Mutating a nanobody against a STAS domain-containing protein

The target is a STAS domain-containing protein from Planctomycetaceae, or possibly one domain of it: MYSCNKQGAISIIEGTDALALDYLEEIGGLFDECLNSGQPKIVFSFKNTPLVDSAGLEWLLDALEKCLISGGNLKLAAPNPLCEDILRITGFLSRFEVYPDTLSAVGSYTR

The starting binder is a nanobody (VHH) of 113 residues: DVQLQASGGGSVQAGGSLRLSCVASQNLFSLDTFGWYRQVPGSQRERVALINGDKAKSAGSVEGRFTISRDNAKNSIYLQMNNLKPEDSAVYYCRAFDLTIYWGQGTQVTVSS

Co-folded model of the target and the binder:
Amino acid sequence: MYSCNKQGAISIIEGTDALALDYLEEIGGLFDECLNSGQPKIVFSFKNTPLVDSAGLEWLLDALEKCLISGGNLKLAAPNPLCEDILRITGFLSRFEVYPDTLSAVGSYTR
Amino acid sequence: DVQLQASGGGSVQAGGSLRLSCVASQNLFSLDTFGWYRQVPGSQRERVALINGDKAKSAGSVEGRFTISRDNAKNSIYLQMNNLKPEDSAVYYCRAFDLTIYWGQGTQVTVSS
Repeated sequence: MYSCNKQGAISIIEGTDALALDYLEEIGGLFDECLNSGQPKIVFSFKNTPLVDSAGLEWLLDALEKCLISGGNLKLAAPNPLCEDILRITGFLSRFEVYPDTLSAVGSYTR
Repeated sequence: DVQLQASGGGSVQAGGSLRLSCVASQNLFSLDTFGWYRQVPGSQRERVALINGDKAKSAGSVEGRFTISRDNAKNSIYLQMNNLKPEDSAVYYCRAFDLTIYWGQGTQVTVSS
């Protein structure tokens, strides 16, 4: 289950399910709504996300590209140790801004 | 570096079937995620099916009609398209992901009523 919440101009996507194949259509729909708001300022929060698979990593790259083309960004927040290790091993920590918690990621857009 | 070659497009009457094929240049287990995408002129590419390992999922717009599959021995990914409709007419692309995105050339599918 995924949802999108707003904090000012910043959209926060988070859920309790894996960032994985079975959930990408739901996540993508929420994300597409965020893209239509000008310069997208989006946070994907891993706070309650137990796992990310190869399809989820692919989606993150596609989503980042869409944000950058529109003059915005996609930032990652609160990965658990497993998700953080996956992001590290795959080189994703150098491709995204990653924050230890959702508030830090949101705050980064206001600096 | 991975090269993908898509084929199997063509013209078909509504209600008919086609099978698209995509052959990879290398026999790699390292390619875990494959997809089929389609694009009509003036629109963004739309994902119609994805396979990750043994799990396959089709987009809601084609659910029940399109099935993605893979044959590792032939380095091939397939899209079986059944009960084709005129709105399925598009250029179809295969894509692979192994931390890098690889696109195949498009193959035209035209469905006439």

The site on the target is mostly helical. It includes hydrophobic residues (Leu21, Leu57, Leu61, Phe92), small ones (Ser54, Ala55, Thr90) and acidic ones (Asp22, Glu25, Glu58, Asp62 and, in a loop, Asp53). Numbering runs sequentially along each chain and follows no antibody scheme. Both chains happen to have an Arg95.

All structures here are computed rather than measured, as is every verdict on whether a mutation strengthens binding, weakens it or leaves it alone. Each design is compared with the parent sequence, meaning the best design so far.

1. Problem: Binder Arg95, in CDR3, lies against target Glu58 and forms salt bridges with both Glu58 and Asp62. What does Arg95His do? Solution: The design underperforms badly in silico, and the parent sequence stays. No reliable binding pose emerges. Histidine is shorter than arginine and mostly uncharged at neutral pH, so it probably cannot engage both carboxylates.

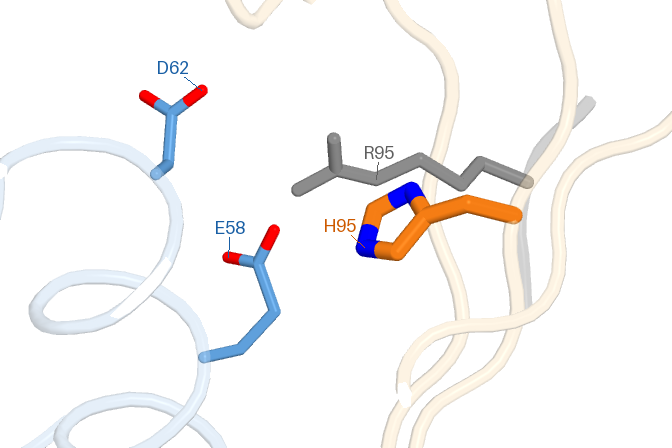
Arg95His is shown with the old side chain in gray, the new one in orange, and target Glu58 and Asp62 in blue. Throughout, dashed lines are the polar contacts of just the one model drawn; a bond that most other predictions lack is treated as absent in the text.

2. Problem: Binder Phe97, in CDR3, rests on target Ser54, Leu57, Glu58 and Leu61. How does Phe97Leu fare? Solution: It is predicted to bind far more weakly and is dropped. The binder cannot be placed with confidence. Leucine is still hydrophobic, which suggests that this helical surface also needs the breadth of a flat ring.

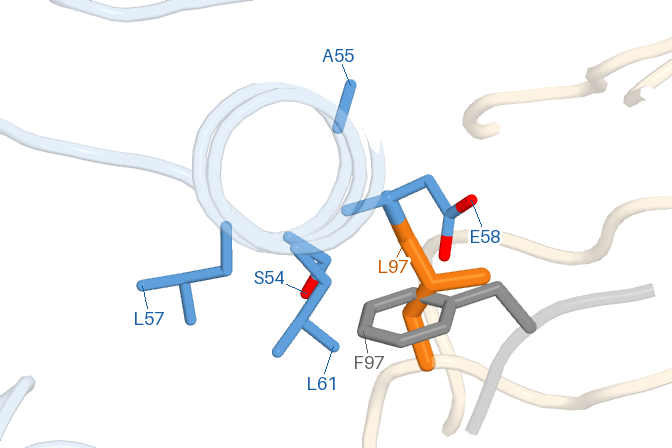
Phe97Leu is shown with target Ser54, Ala55, Leu57, Glu58 and Leu61.

3. Problem: What happens when Phe97Ile replaces the same CDR3 ring, which covers target Ser54, Leu57, Glu58 and Leu61? Solution: The design is far inferior by the score, so Phe97 remains. Its pose is uncertain. Isoleucine branches close to the backbone and presumably cannot cover the surface that the ring spans.

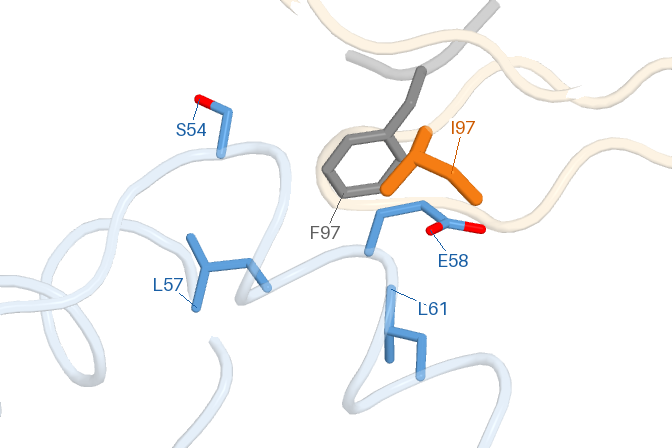
Phe97Ile appears beside target Ser54, Leu57, Glu58 and Leu61.

4. Problem: Phe97Tyr adds a hydroxyl to the binder ring that lies on target Ser54, Leu57, Glu58 and Leu61. What follows? Solution: The mutation is predicted to destabilize the complex severely and is not kept. There is no dependable pose to inspect. One plausible reason is that the ring's tip sits in hydrophobic surroundings, where a hydroxyl lacks room or a hydrogen-bond partner.

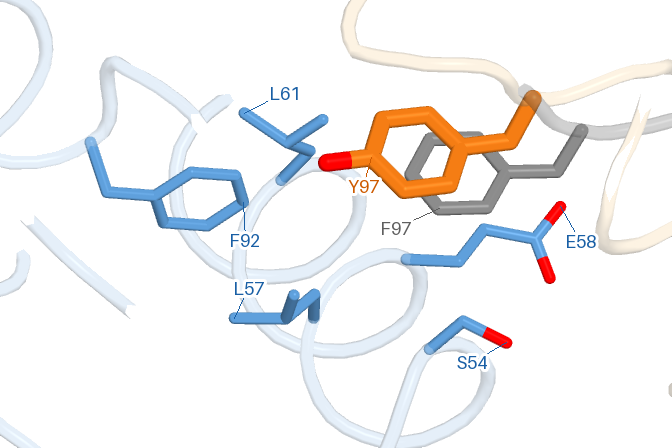
Phe97Tyr is drawn with target Ser54, Leu57, Glu58, Leu61 and Phe92.

5. Problem: How does Phe97Trp do, with a double ring where binder Phe97 meets target Ser54, Leu57, Glu58 and Leu61? Solution: Predicted binding diminishes sharply, and the parent sequence stands. The arrangement of the complex is left in doubt. Tryptophan may be too bulky here, implying that shape matters as well as aromatic character.

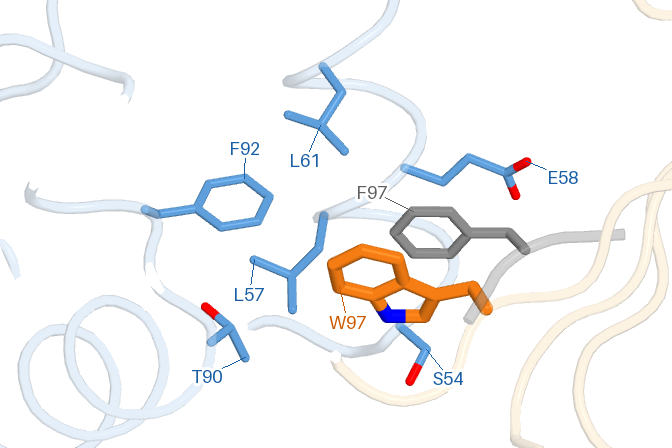
Phe97Trp is shown among target Ser54, Leu57, Glu58, Leu61, Thr90 and Phe92.

6. Problem: Binder Arg95 pairs with target Glu58 and Asp62. What is the effect of Arg95Lys, which puts a different positive group in CDR3? Solution: The design underperforms in silico, though less drastically than the histidine version, and is set aside. It too lacks a trustworthy pose. Charge probably helps, but lysine's single amino group may not span two carboxylates as arginine's broad guanidinium does.

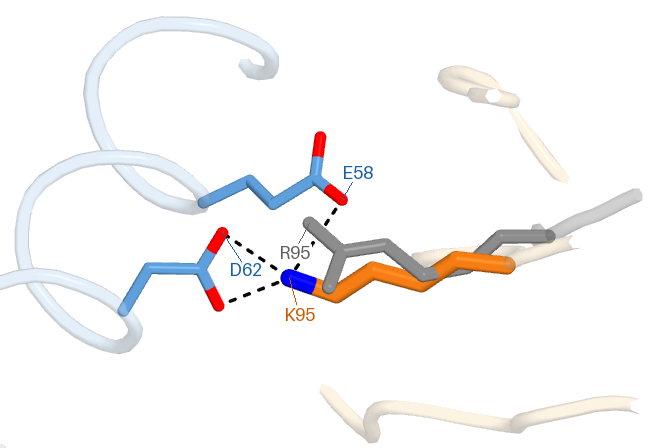
Arg95Lys appears with target Glu58 and Asp62.

7. Problem: Binder Leu50, in CDR2, touches target Leu21. What does Leu50Tyr change? Solution: The design is about level by the score, and the parent sequence keeps Leu50. Tyrosine also touches target Leu21. Elsewhere, binder Thr33 trades its hydrogen bond to target Ser54 for contact with Glu58, and binder Asn52 loses its hydrogen bond to target Asp53. Binder Lys55 takes over contact with target Leu21 from binder Lys57, which gains a salt bridge to target Glu25. The gains and losses seem to cancel.

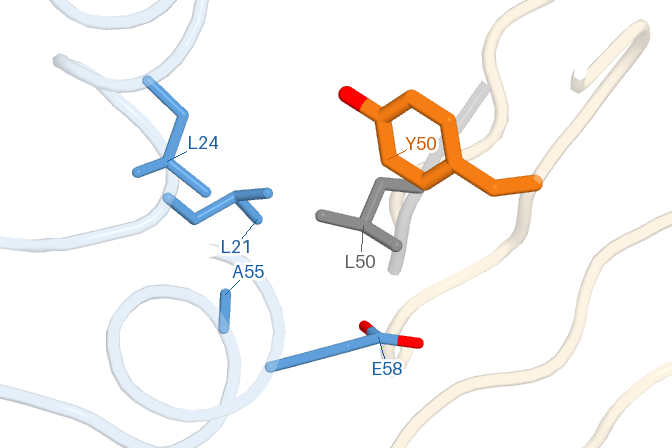
Leu50Tyr is drawn with target Leu21, Leu24, Ala55 and Glu58.

8. Problem: What does Phe97Gly do at the CDR3 position that contacts target Ser54, Leu57, Glu58 and Leu61? Solution: Much weaker binding is predicted, and the mutation is discarded. No convincing pose results. Glycine has no side chain and loosens the backbone, so it likely gives up the ring's packing and may also unsettle the loop.

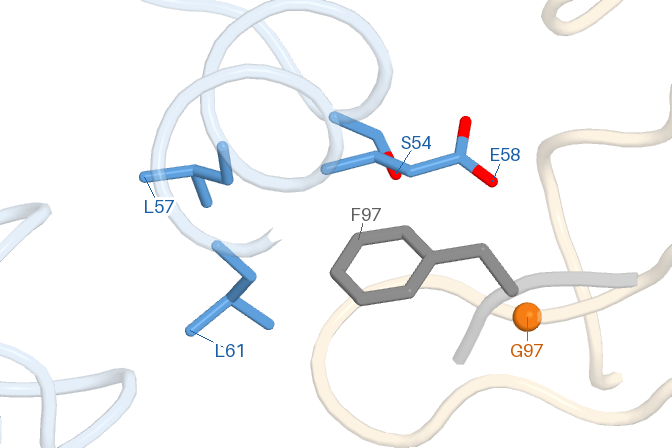
Phe97Gly is laid onto the parent's pose, with target Ser54, Leu57, Glu58 and Leu61.

9. Problem: Binder Asp32, in CDR1, only grazes target Ser54. How does Asp32Gln fare? Solution: It outperforms the parent sequence in silico and is carried forward. Gln32 now sits against target Ser54. The longer side chain probably closes a gap, and removing a negative charge may also help near such an acidic site.

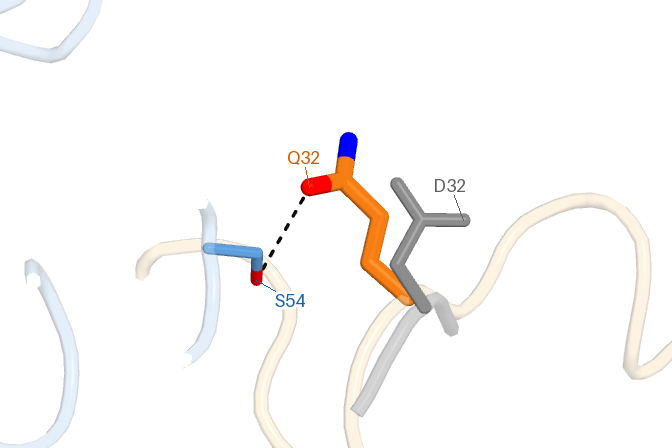
Asp32Gln is shown beside target Ser54.

10. Problem: In the parent sequence, which now carries Gln32, CDR3 residue Ile101 leans on target Leu61. What comes of Ile101Lys? Solution: The mutation is predicted to diminish binding greatly, so Ile101 stays. The binder's placement becomes unreliable. Although the site is acidic overall, this position faces a leucine, and a charged side chain is likely a poor partner for it.

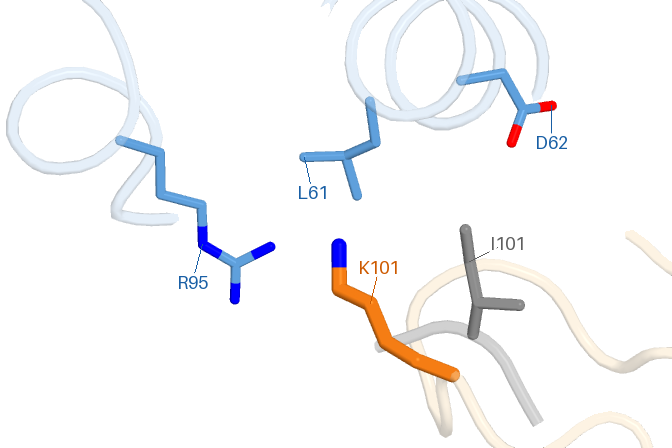
Ile101Lys is overlaid on the parent's pose, with target Leu61, Asp62 and Arg95.

11. Problem: Binder Lys55, in CDR2, forms a salt bridge with target Asp22. What does Lys55Arg do? Solution: Predicted binding is essentially unchanged, and Lys55 is retained. Arginine makes the same salt bridge, while binder Lys57 loses its hydrogen bond to the backbone of target Asp22. Either positive side chain appears adequate at position 55.

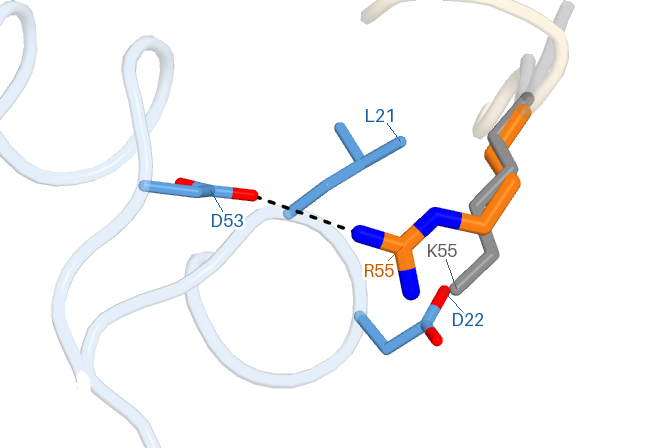
Lys55Arg appears with target Leu21, Asp22 and Asp53.

12. Problem: Binder Asn52, in CDR2, forms a hydrogen bond with target Asp53. What is the effect of Asn52Leu? Solution: The design is predicted to bind more tightly and becomes the parent sequence. Leu52 rests against target Asp53 without that hydrogen bond, and binder Lys57 loses its bond to the backbone of target Asp22. These contacts do not readily explain the gain. Perhaps an exposed hydrogen bond, which competes with water, is worth less than the surface that leucine covers.

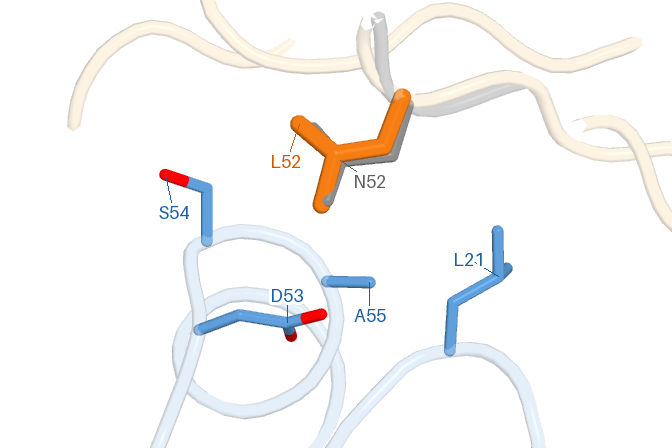
Asn52Leu is drawn with target Leu21, Asp53, Ser54 and Ala55.

13. Problem: With Gln32 and Leu52 in the binder, its Arg95 still bridges target Glu58 and Asp62 and lies along Glu58. How does Arg95Leu do? Solution: By the score it is inferior by a wide margin, and it is rejected. No pose is well supported. Leucine can pack but cannot form salt bridges, so the charged interactions are probably what this CDR3 position chiefly supplies.

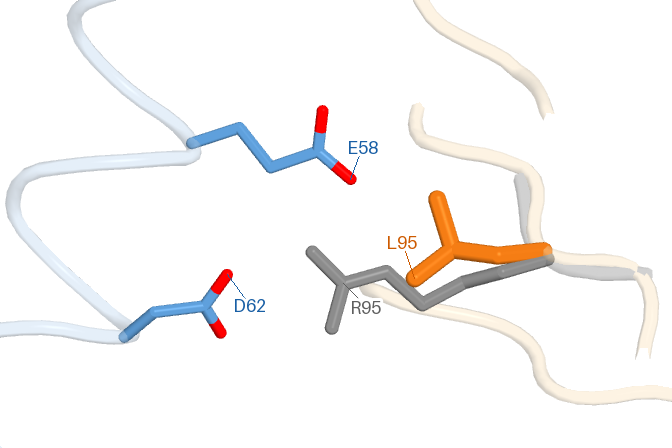
Arg95Leu is placed on the parent's pose, beside target Glu58 and Asp62.

14. Problem: Binder Thr33, in CDR1, now touches target Ser54 and Ala55 and forms a hydrogen bond with Glu58. What follows from Thr33Gln? Solution: The design roughly ties with the parent sequence in silico and is not adopted. Gln33 keeps those contacts and adds hydrogen bonds to target Ser54 and to the backbone of Ser54 and Ala55. Binder Lys55 gains contact with target Leu21, and binder Lys57 a salt bridge to target Asp22, but binder Leu52 leaves target Asp53. The extra bonds may only repay that loss and the cost of burying a flexible polar side chain.

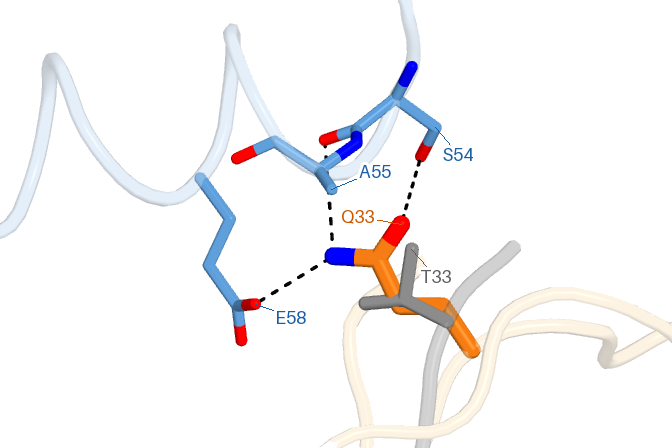
Thr33Gln is shown with target Ser54, Ala55 and Glu58.

15. Problem: Binder Arg95 holds its salt bridges to target Glu58 and Asp62. What does Arg95His do in the parent sequence carrying Gln32 and Leu52? Solution: As before, it is predicted to destabilize the complex greatly, and arginine stays. The pose is again unresolved. The mutations in CDR1 and CDR2 apparently cannot make up for the salt bridges in CDR3.

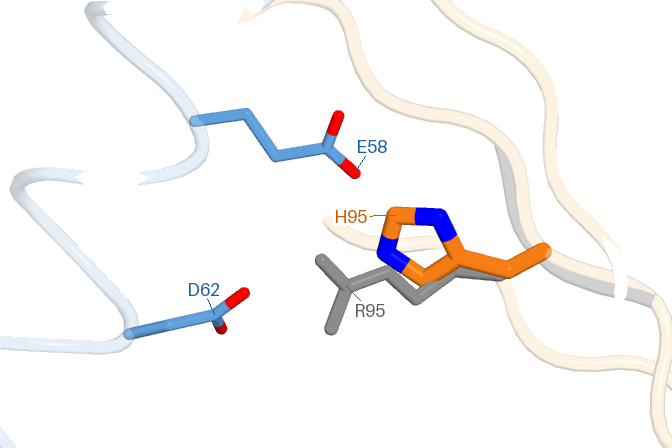
Arg95His is laid onto the parent's pose, with target Glu58 and Asp62.

16. Problem: Binder Leu99, in CDR3, contacts target Thr90, and its backbone forms a hydrogen bond with the target's Arg95. How does Leu99Phe fare? Solution: The mutation is predicted to boost binding and joins the parent sequence. Phe99 keeps both interactions and also reaches target Leu57 and Phe92, while binder Lys55 gains contact with target Leu21. The larger ring likely fills a hydrophobic patch that leucine leaves partly uncovered.

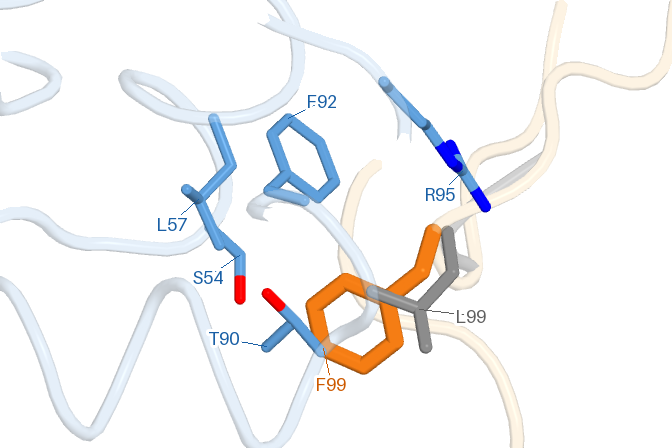
Leu99Phe appears among target Ser54, Leu57, Thr90, Phe92 and Arg95.

17. Problem: Binder Ile101 still rests on target Leu61, now with Phe99 nearby in CDR3. What does Ile101Lys do in this setting? Solution: The design again underperforms heavily in silico and is dropped. Its binding mode cannot be assigned reliably. The added packing by binder Phe99 does not seem to relieve the need for a nonpolar partner for target Leu61.

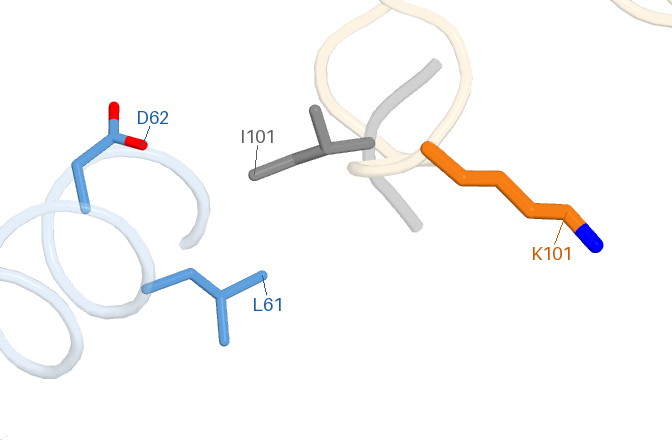
Ile101Lys is overlaid on the parent's pose, next to target Leu61 and Asp62.

18. Problem: Binder Ser30, in CDR1, has no consistent contact with the target. What is the effect of Ser30Val? Solution: The complex is predicted to be about as stable as before, and Ser30 stays. Valine makes no lasting contact either, which probably explains why the exchange matters so little.

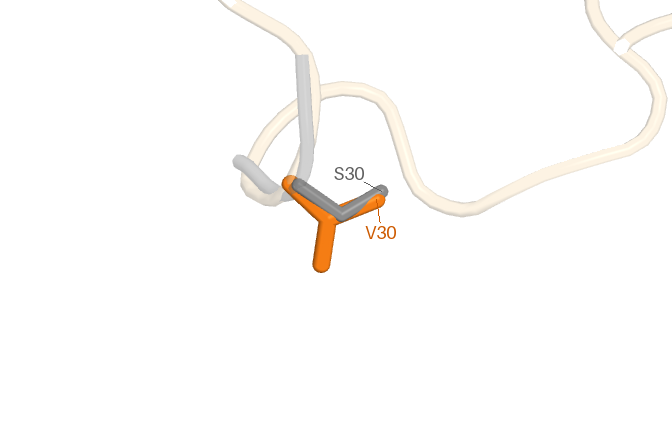
Ser30Val is shown with no target residue close enough to be drawn.

19. Problem: Binder Phe97, in CDR3, continues to lie on target Ser54, Leu57, Glu58 and Leu61. What comes of Phe97Lys? Solution: The design is predicted to bind far more weakly, leaving the parent sequence in place. No credible pose is found. Lysine could in principle pair with target Glu58, but a flexible, charged chain presumably cannot replace the ring against the two target leucines.

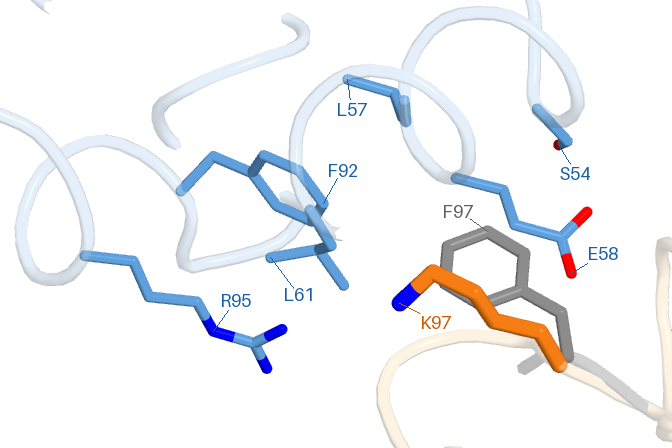
Phe97Lys is laid onto the parent's pose, with target Ser54, Leu57, Glu58, Leu61, Phe92 and Arg95.

The best design overall carries Asp32Gln, Asn52Leu and Leu99Phe. It is far superior to the starting nanobody by the score, and its interface is predicted with confidence.

Its sequence is: DVQLQASGGGSVQAGGSLRLSCVASQNLFSLQTFGWYRQVPGSQRERVALILGDKAKSAGSVEGRFTISRDNAKNSIYLQMNNLKPEDSAVYYCRAFDFTIYWGQGTQVTVSS

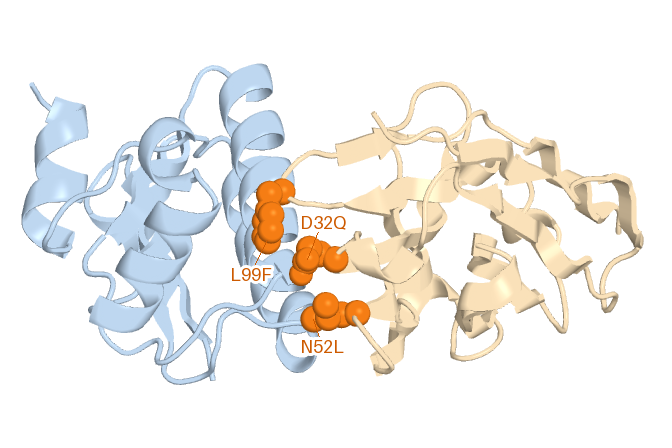
The whole final complex is shown with the target in pale blue, the binder in pale orange, and the side chains that differ from the start as orange spheres.

The predictions favor a binder anchored by CDR3. Position 95 needs arginine to bridge target Glu58 and Asp62, with lysine falling short and histidine and leucine falling far short. Position 97 needs phenylalanine against target Ser54, Leu57, Glu58 and Leu61, since even tyrosine and tryptophan fare very poorly. Isoleucine at 101 gives target Leu61 a hydrophobic partner. At 99, phenylalanine is favored over leucine, probably because it extends the packing from target Thr90 to Leu57 and Phe92.

Around that core, the predictions favor glutamine over aspartate at binder position 32, where it touches and hydrogen-bonds to target Ser54 in the final model, and leucine over asparagine at 52, against target Asp53. Binder Leu50, Lys55 and Lys57 gather around target Leu21, with both lysines pairing with target Asp22. Binder Thr33 forms a hydrogen bond with target Glu58, and the backbone of framework Gly60 forms one with target Glu25. The binder tolerates valine at 30, glutamine at 33, tyrosine at 50 and arginine at 55, each without a predicted gain.

The predictions argue against replacing binder Arg95 or Phe97, even with close chemical relatives, and against putting lysine at 97 or 101 merely because the site is acidic. They also caution against judging a design by its hydrogen bonds alone: here a design that adds them stays level, while one that gives them up is predicted to bind more tightly.